Interviewer: The target is an N-acetylglutamate synthase-like GNAT family acetyltransferase from Kaistia.

Target sequence: MEIEFSDFDHYARTVAAYYGLSGIAIRNATKADFPRLAEMQVGALCATGRDIYGAGKIKRYVERHLRQTLHLCSLPTFFVATKGNEVIGSGGWSRIPTAQGRELPCAVCFYVDPRFARRGVGRSLLAITETSARKSRVGILSAFAPLHGADLFRSSGYSASDILPLDLGDDYSMDLLVMRKRLTA

Starting minibinder: MSKAEKLLLELAAVLEKYLKGVKTDEEAAEAFRELVGEVKKKFASLVKKAKEEDEDGFNDALDKVEEKLEKKYSSSYAEFIVDFLYFAINKVL

Predicted structure:
Amino acid sequence: MEIEFSDFDHYARTVAAYYGLSGIAIRNATKADFPRLAEMQVGALCATGRDIYGAGKIKRYVERHLRQTLHLCSLPTFFVATKGNEVIGSGGWSRIPTAQGRELPCAVCFYVDPRFARRGVGRSLLAITETSARKSRVGILSAFAPLHGADLFRSSGYSASDILPLDLGDDYSMDLLVMRKRLTA
Amino acid sequence: MSKAEKLLLELAAVLEKYLKGVKTDEEAAEAFRELVGEVKKKFASLVKKAKEEDEDGFNDALDKVEEKLEKKYSSSYAEFIVDFLYFAINKVL
Repeated sequence: MEIEFSDFDHYARTVAAYYGLSGIAIRNATKADFPRLAEMQVGALCATGRDIYGAGKIKRYVERHLRQTLHLCSLPTFFVATKGNEVIGSGGWSRIPTAQGRELPCAVCFYVDPRFARRGVGRSLLAITETSARKSRVGILSAFAPLHGADLFRSSGYSASDILPLDLGDDYSMDLLVMRKRLTA
Repeated sequence: MSKAEKLLLELAAVLEKYLKGVKTDEEAAEAFRELVGEVKKKFASLVKKAKEEDEDGFNDALDKVEEKLEKKYSSSYAEFIVDFLYFAINKVL
């Protein structure tokens, strides 16, 4: 049976319209999106992260995220927001291996082009991500957010539980906020 | 039929009313806003209580509502309604 592309796409367009996002589409990412995703994510991370963490930490963090983003472009759970041909936002979820050998469902790689910040792009991507995760029976969705990136999750009902010092090598570390939301209760 | 299922069917009927005659994404978004308002105003405590009484059963109730709507309408419409019910409830709670 063909999954009607219009069902989820129609829902995604309606969510975007709910947040007032005229001329913006949300769809699954593809590998063809990666060059524009990389450019947008570097821009978004550098816009405020450099002032909070410093250029060295942000550079190392960006490199890690670009490798992750390339992998995510092949998953049905990773989305982009576009205006015309330009990618202006990204976000999705995947199962991330933990040191304990379990897989943790996580919201991943949420970035919005600063020119479109605070206009509902991030909230739309997250709402669609949470619907996708719920349909896969994810009960709790976790996020590991840079300190300057936590507002999206907090305003969307995520609760902070811990700070994780992410090791970036060469005595660099970057504090990430560990946040969680129960999707099914 | 569970309390959660009965409540979600009632919310689905409310949304169906607001979607009647809707032809554009903007009109559908207005139906979303109306449903979110109804959930906040009339249903928030009932939905919260139903979820607390049977946390695992709430997703099952959504699936059952989707099955009933699919039999009455179509799979695409049923899925759209249920995804939107989840969105509205999640937005409020």

Designer: All structures and binding outcomes here are computed, not measured.

Interviewer: Compare the binder edit Ser76Phe with the starting template: which binds more tightly?

Designer: The template, by a wide predicted margin. Ser76 hydrogen-bonds to target Asp7, which phenylalanine's side chain cannot do, and the candidate finds no reliable placement.

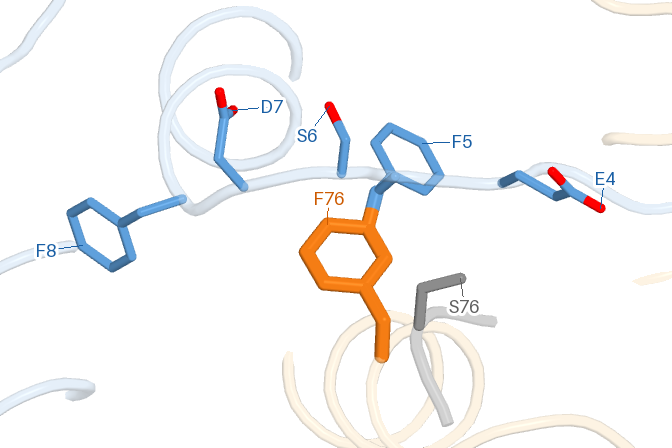
Ser76Phe near target Ser6 and Asp7, with the old side chain gray, the new one orange and target residues blue. The close-ups each come from a single predicted structure, whose polar contacts are dashed; some don't hold up in repeat predictions, and the text doesn't count them.

Interviewer: Before I order Asp25Leu with Val36Ile, does the pair hurt binding?

Designer: Yes, predicted binding suffers badly. In helix 2, Asp25 forms a salt bridge with target Arg13, and Val36 rests against target Tyr18. Leucine removes that charge pairing, but neither edit can be blamed separately.

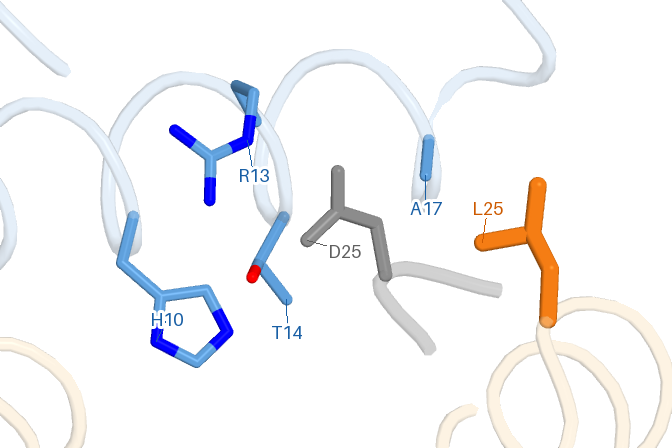
Asp25Leu overlaid on the template's pose, near target His10 and Arg13.

Interviewer: Is Asp63Ser with Val82Glu worth pursuing?

Designer: No, it is predicted to bind far worse. Asp63 pairs with target Arg137, while Val82 only grazes target Arg134. Losing the salt bridge may matter, though the added glutamate could too.

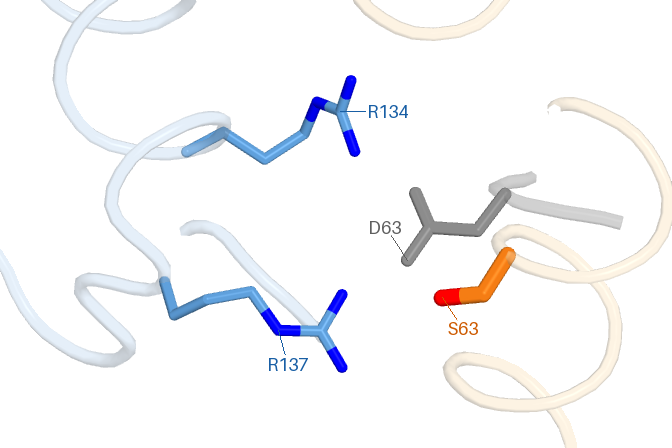
Asp63Ser overlaid on the template's pose, near target Arg134 and Arg137.

Interviewer: Does Tyr86Leu reduce the binder's hold?

Designer: Yes, the predicted hold drops sharply. Tyr86, in helix 4, lies against target Arg134 and Leu183 and hydrogen-bonds to the latter's backbone. Leucine probably offers too little surface to replace the ring.

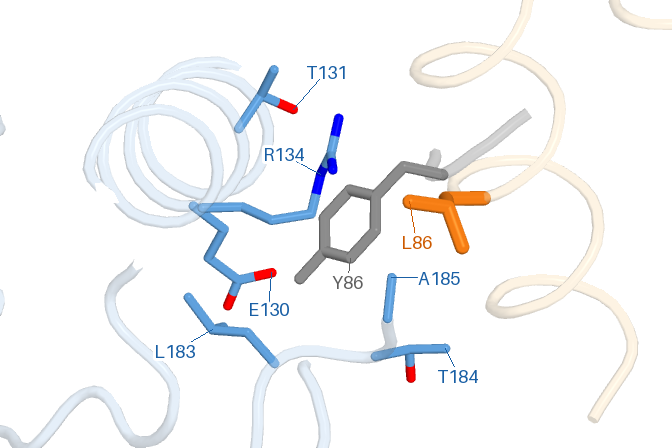
Tyr86Leu beside target Arg134 and Leu183.

Interviewer: Which binds more tightly, Tyr86Arg or the template?

Designer: The template, in the predictions. The candidate's position is uncertain, but arginine would put a flexible, positive side chain beside target Arg134, plausibly a poor substitute for an aromatic ring.

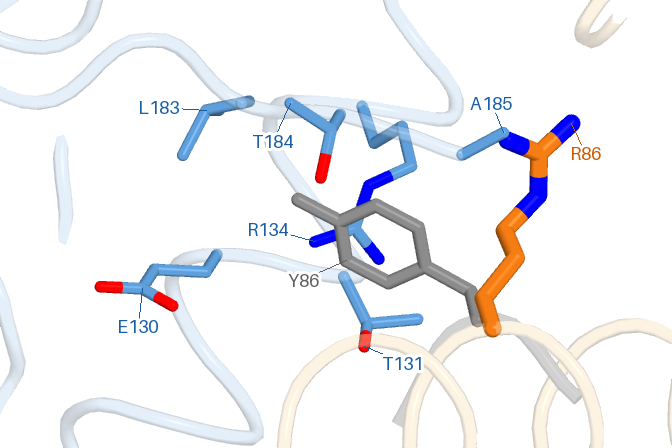
Tyr86Arg near target Glu130, Arg134 and Leu183.

Interviewer: Would Asp25Ser alone hurt binding?

Designer: Yes, severely, by prediction. Neutral serine cannot keep the salt bridge to target Arg13, which suggests this pairing helps anchor the binder.

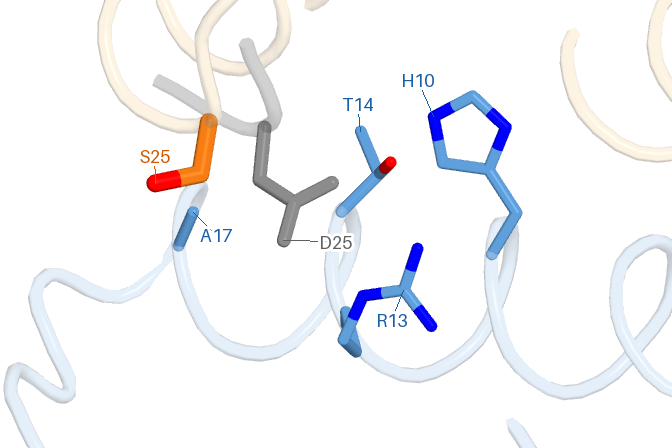
Asp25Ser overlaid on the template's pose, near target His10 and Arg13.

Interviewer: Is Phe58Asp with Phe87Tyr worth taking further?

Designer: No, expected binding is much weaker. Phe58 just brushes target Thr184, whereas Phe87 nestles among target Tyr11, Val15, Tyr18, Tyr19 and Ala127. A hydroxyl might fit that hydrophobic pocket poorly, or aspartate might disturb helix 3; the pair leaves this unresolved.

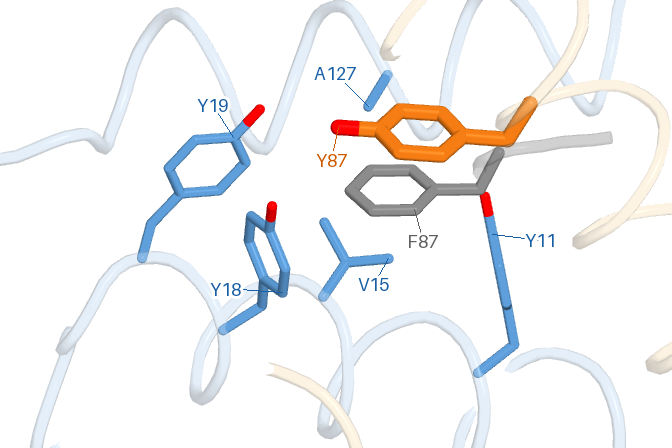
Phe87Tyr overlaid on the template's pose, among target Val15, Tyr18 and Tyr19.

Interviewer: Does Asn59Tyr loosen the hold?

Designer: No, the modelled hold becomes firmer, and this becomes the template. Asn59, in helix 3, touches only target Thr184; tyrosine spreads along Arg182 through Ala185, probably burying more surface. Binder Asp56 gains a salt bridge to target Arg182 and Lys91 a hydrogen bond to target Tyr19, although Lys51 lets go of target Ala185.

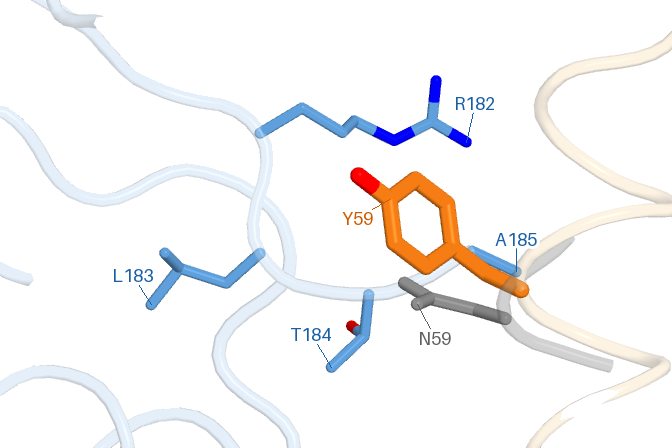
Asn59Tyr beside target Arg182 through Ala185, with the old binder overlaid on the new pose.

Interviewer: Between Asp83Ser and this template, which binds more tightly?

Designer: The template is predicted to, by far. Asp83 forms salt bridges with target Arg134 and Lys135 and contacts Tyr11 and Thr131. Serine presumably leaves that positive patch without a central partner.

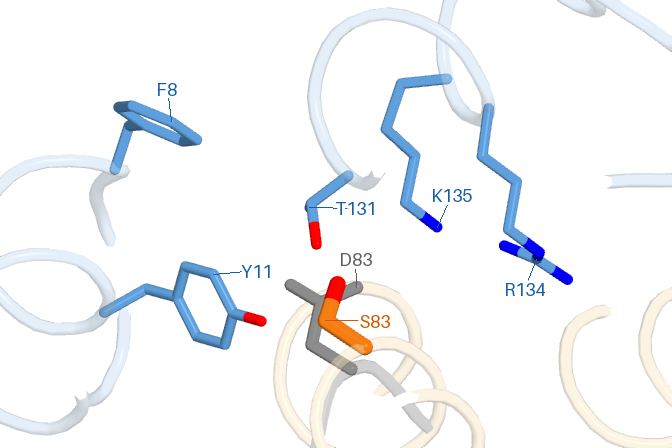
Asp83Ser near target Tyr11, Arg134 and Lys135.

Interviewer: Before I order Glu79Trp with Phe87Leu, is there a cost to binding?

Designer: Yes, a large predicted one. Glu79 makes only glancing contact with target Lys135, while Phe87 occupies the hydrophobic pocket. Leucine may underfill it or tryptophan may crowd the interface, but the candidate docks too uncertainly to tell.

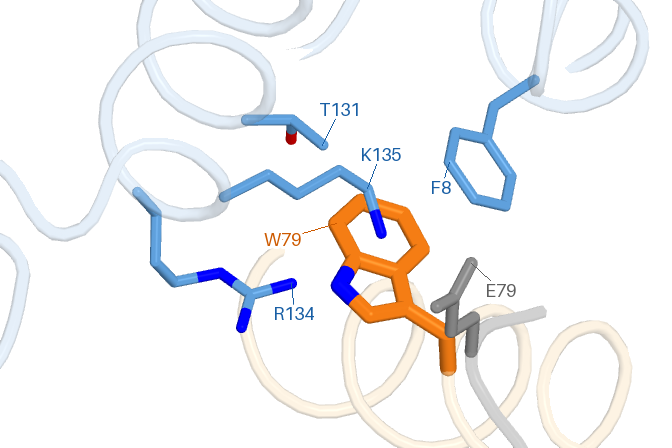
Glu79Trp overlaid on the template's pose, near target Arg134 and Lys135.

Interviewer: Is Asp25Glu worth pursuing?

Designer: No, its computed binding is far worse. In this template, Asp25 hydrogen-bonds to target His10 as well as pairing with Arg13. Glutamate keeps the charge but is one carbon longer, so reach apparently matters too.

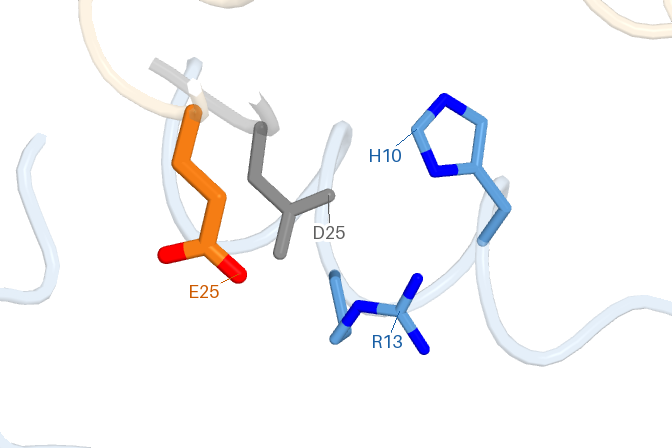
Asp25Glu overlaid on the template's pose, near target His10 and Arg13.

Interviewer: Does Tyr86Trp weaken the hold?

Designer: No, the predicted hold strengthens, so the template takes this edit. Tyr86 now contacts only target Arg134, while tryptophan reaches Leu183 too. Its broader ring system seems suited to spanning both.

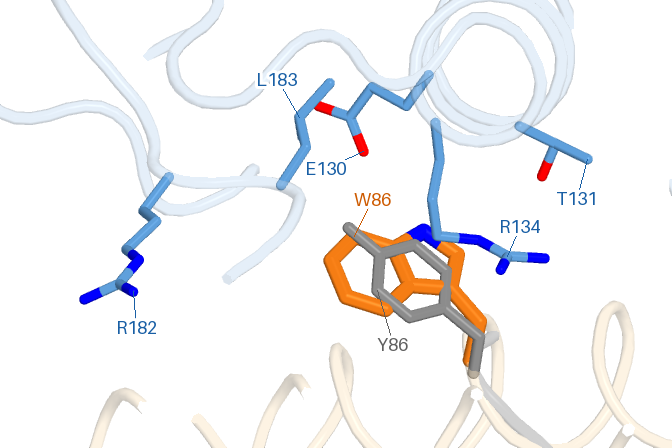
Tyr86Trp beside target Arg134 and Leu183.

Interviewer: How does Ala28Ser compare with the template?

Designer: The template is expected to bind much more tightly. Ala28, in helix 2, only skims target Thr14, so the contacts don't explain a loss this large.

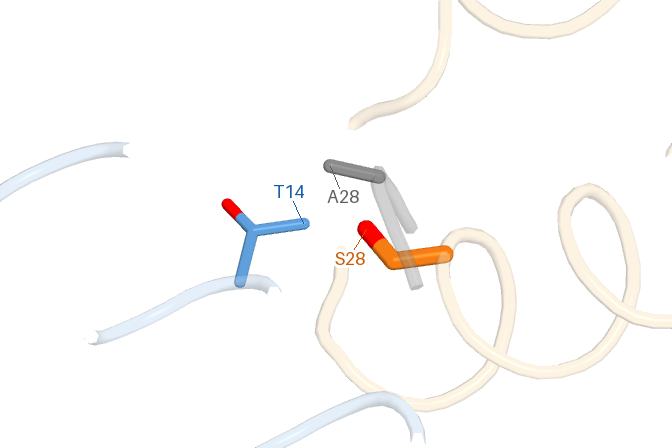
Ala28Ser overlaid on the template's pose, near target Thr14.

Interviewer: Would ordering Leu85Val cost any binding?

Designer: Yes, a great deal, the predictions say. Neither residue consistently touches the target. Binder Phe84 and Trp86 gain contacts, but Tyr59 leaves target Arg182, and Asn90 and Lys91 lose hydrogen bonds to target Lys181 and Tyr19. Valine favors helices less and may subtly shift helix 4.

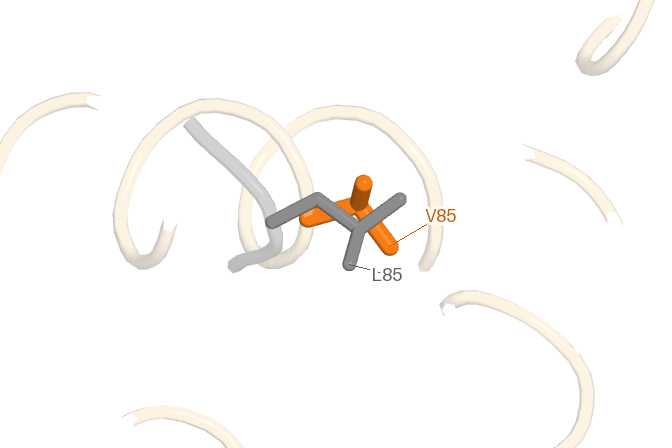
Leu85Val, with no target residue close enough to be drawn.

Interviewer: Is Ala44Ser with Phe80Tyr worth pursuing?

Designer: Yes, it is predicted to bind better, and both edits join the template. Position 44 has no lasting target contact either way. Phe80 touches target His10, while tyrosine also reaches Ile3 and Phe5, though binder Phe32 loses target Tyr18. The wider reach may help, but neither edit is assessed alone.

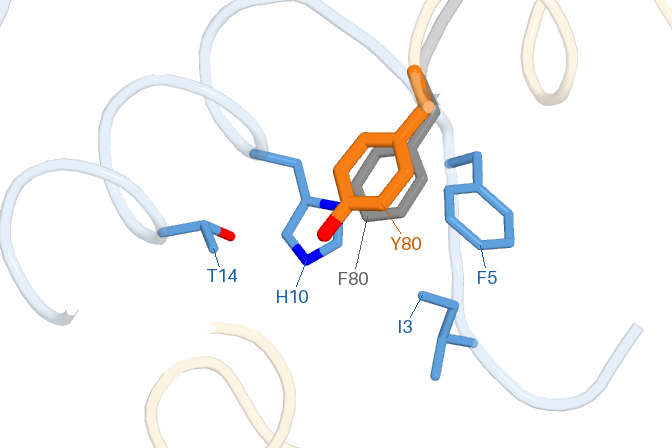
Phe80Tyr near target Ile3, Phe5 and His10.

Interviewer: Does Phe32Leu reduce the hold?

Designer: No, the modelled hold is firmer, and the edit is kept. Phe32 leans on target Thr14, whereas leucine meets Tyr18. The smaller hydrophobic side chain perhaps fits better against that ring.

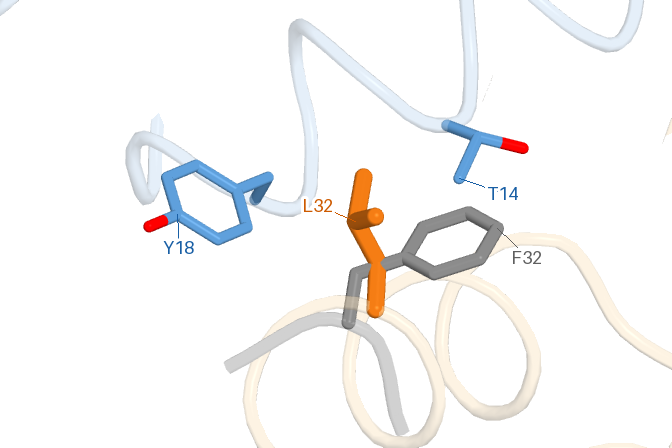
Phe32Leu near target Thr14 and Tyr18.

Interviewer: Which binds more tightly, Trp86Ala or the template?

Designer: The template, by a large computed margin. Alanine still touches target Arg134 but loses Leu183, and binder Asp25 and Asn90 lose hydrogen bonds to target His10 and Lys181. Like the leucine and arginine candidates, this suggests the site needs a large aromatic.

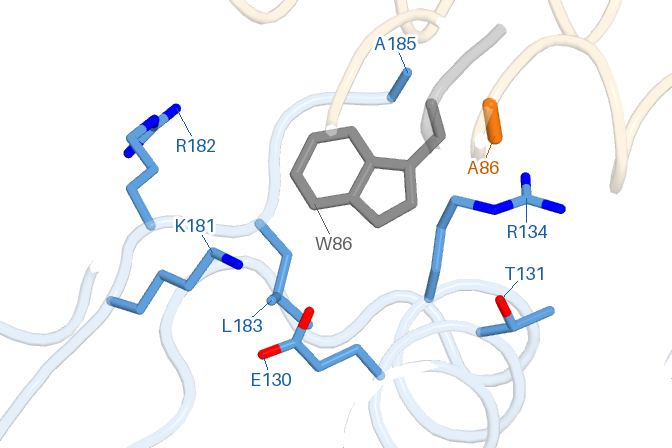
Trp86Ala near target Arg134 and Leu183.

Interviewer: Before I order Tyr59Glu, does it hurt binding?

Designer: Yes, predicted binding suffers. Glutamate gains a salt bridge with target Arg134 but gives up tyrosine's contacts along Arg182 through Ala185, and binder Asp56 loses its pairing with Arg182. The new bridge and a few gains elsewhere apparently cannot replace that coverage.

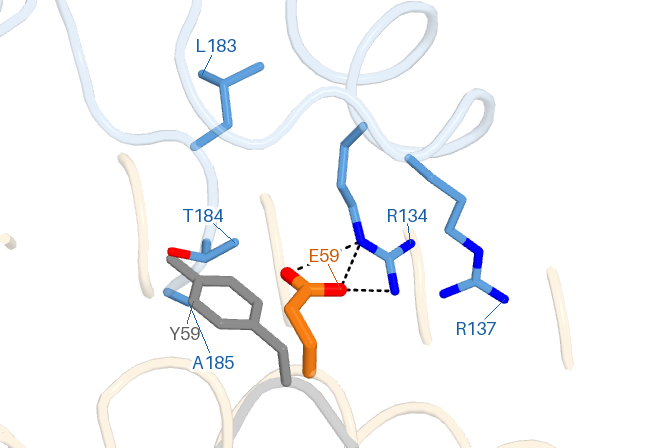
Tyr59Glu near target Arg134 and Leu183 through Ala185, with the old binder overlaid on the new pose.

Interviewer: Which design is best overall?

Designer: The template carrying Phe32Leu, Ala44Ser, Asn59Tyr, Phe80Tyr and Tyr86Trp. It is predicted to bind far better than the start, with a confidently modelled interface.

Final sequence: MSKAEKLLLELAAVLEKYLKGVKTDEEAAEALRELVGEVKKKFSSLVKKAKEEDEDGFYDALDKVEEKLEKKYSSSYAEYIVDFLWFAINKVL

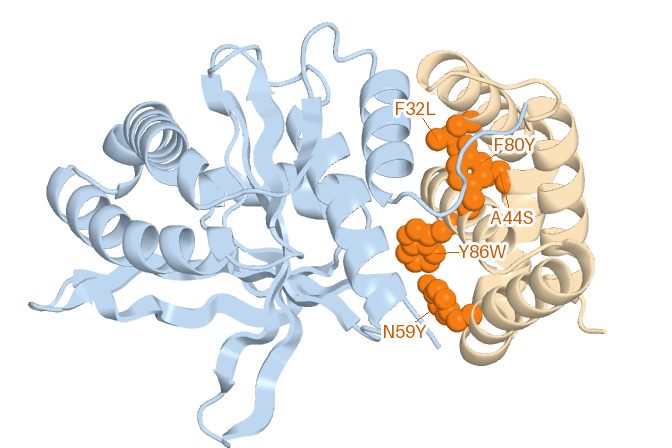
The final complex, with the target pale blue, the binder pale orange and side chains that differ from the start as orange spheres.

Interviewer: What does this target want from a binder?

Designer: The predictions favor broad aromatics near the target's C-terminus: binder Tyr59 along Arg182 through Ala185, and Trp86 across Arg134 and Leu183. They favor binder Leu32 against target Tyr18. Binder Phe87 in the neighboring hydrophobic pocket and Tyr80 by target Phe5 and His10 also look suitable, though both positions change only in paired edits.

They also favor acidic groups facing the target's positive residues, especially binder Asp25 at Arg13 and Asp83 at Lys135, with Asp56 at Arg182 and Asp63 at Arg137 in support.

They argue against neutralizing Asp25 or Asp83, lengthening Asp25, removing the rings at 59 or 86, and placing phenylalanine at 76. Even binder Ala28 and Leu85, with little or no target contact, look best left alone.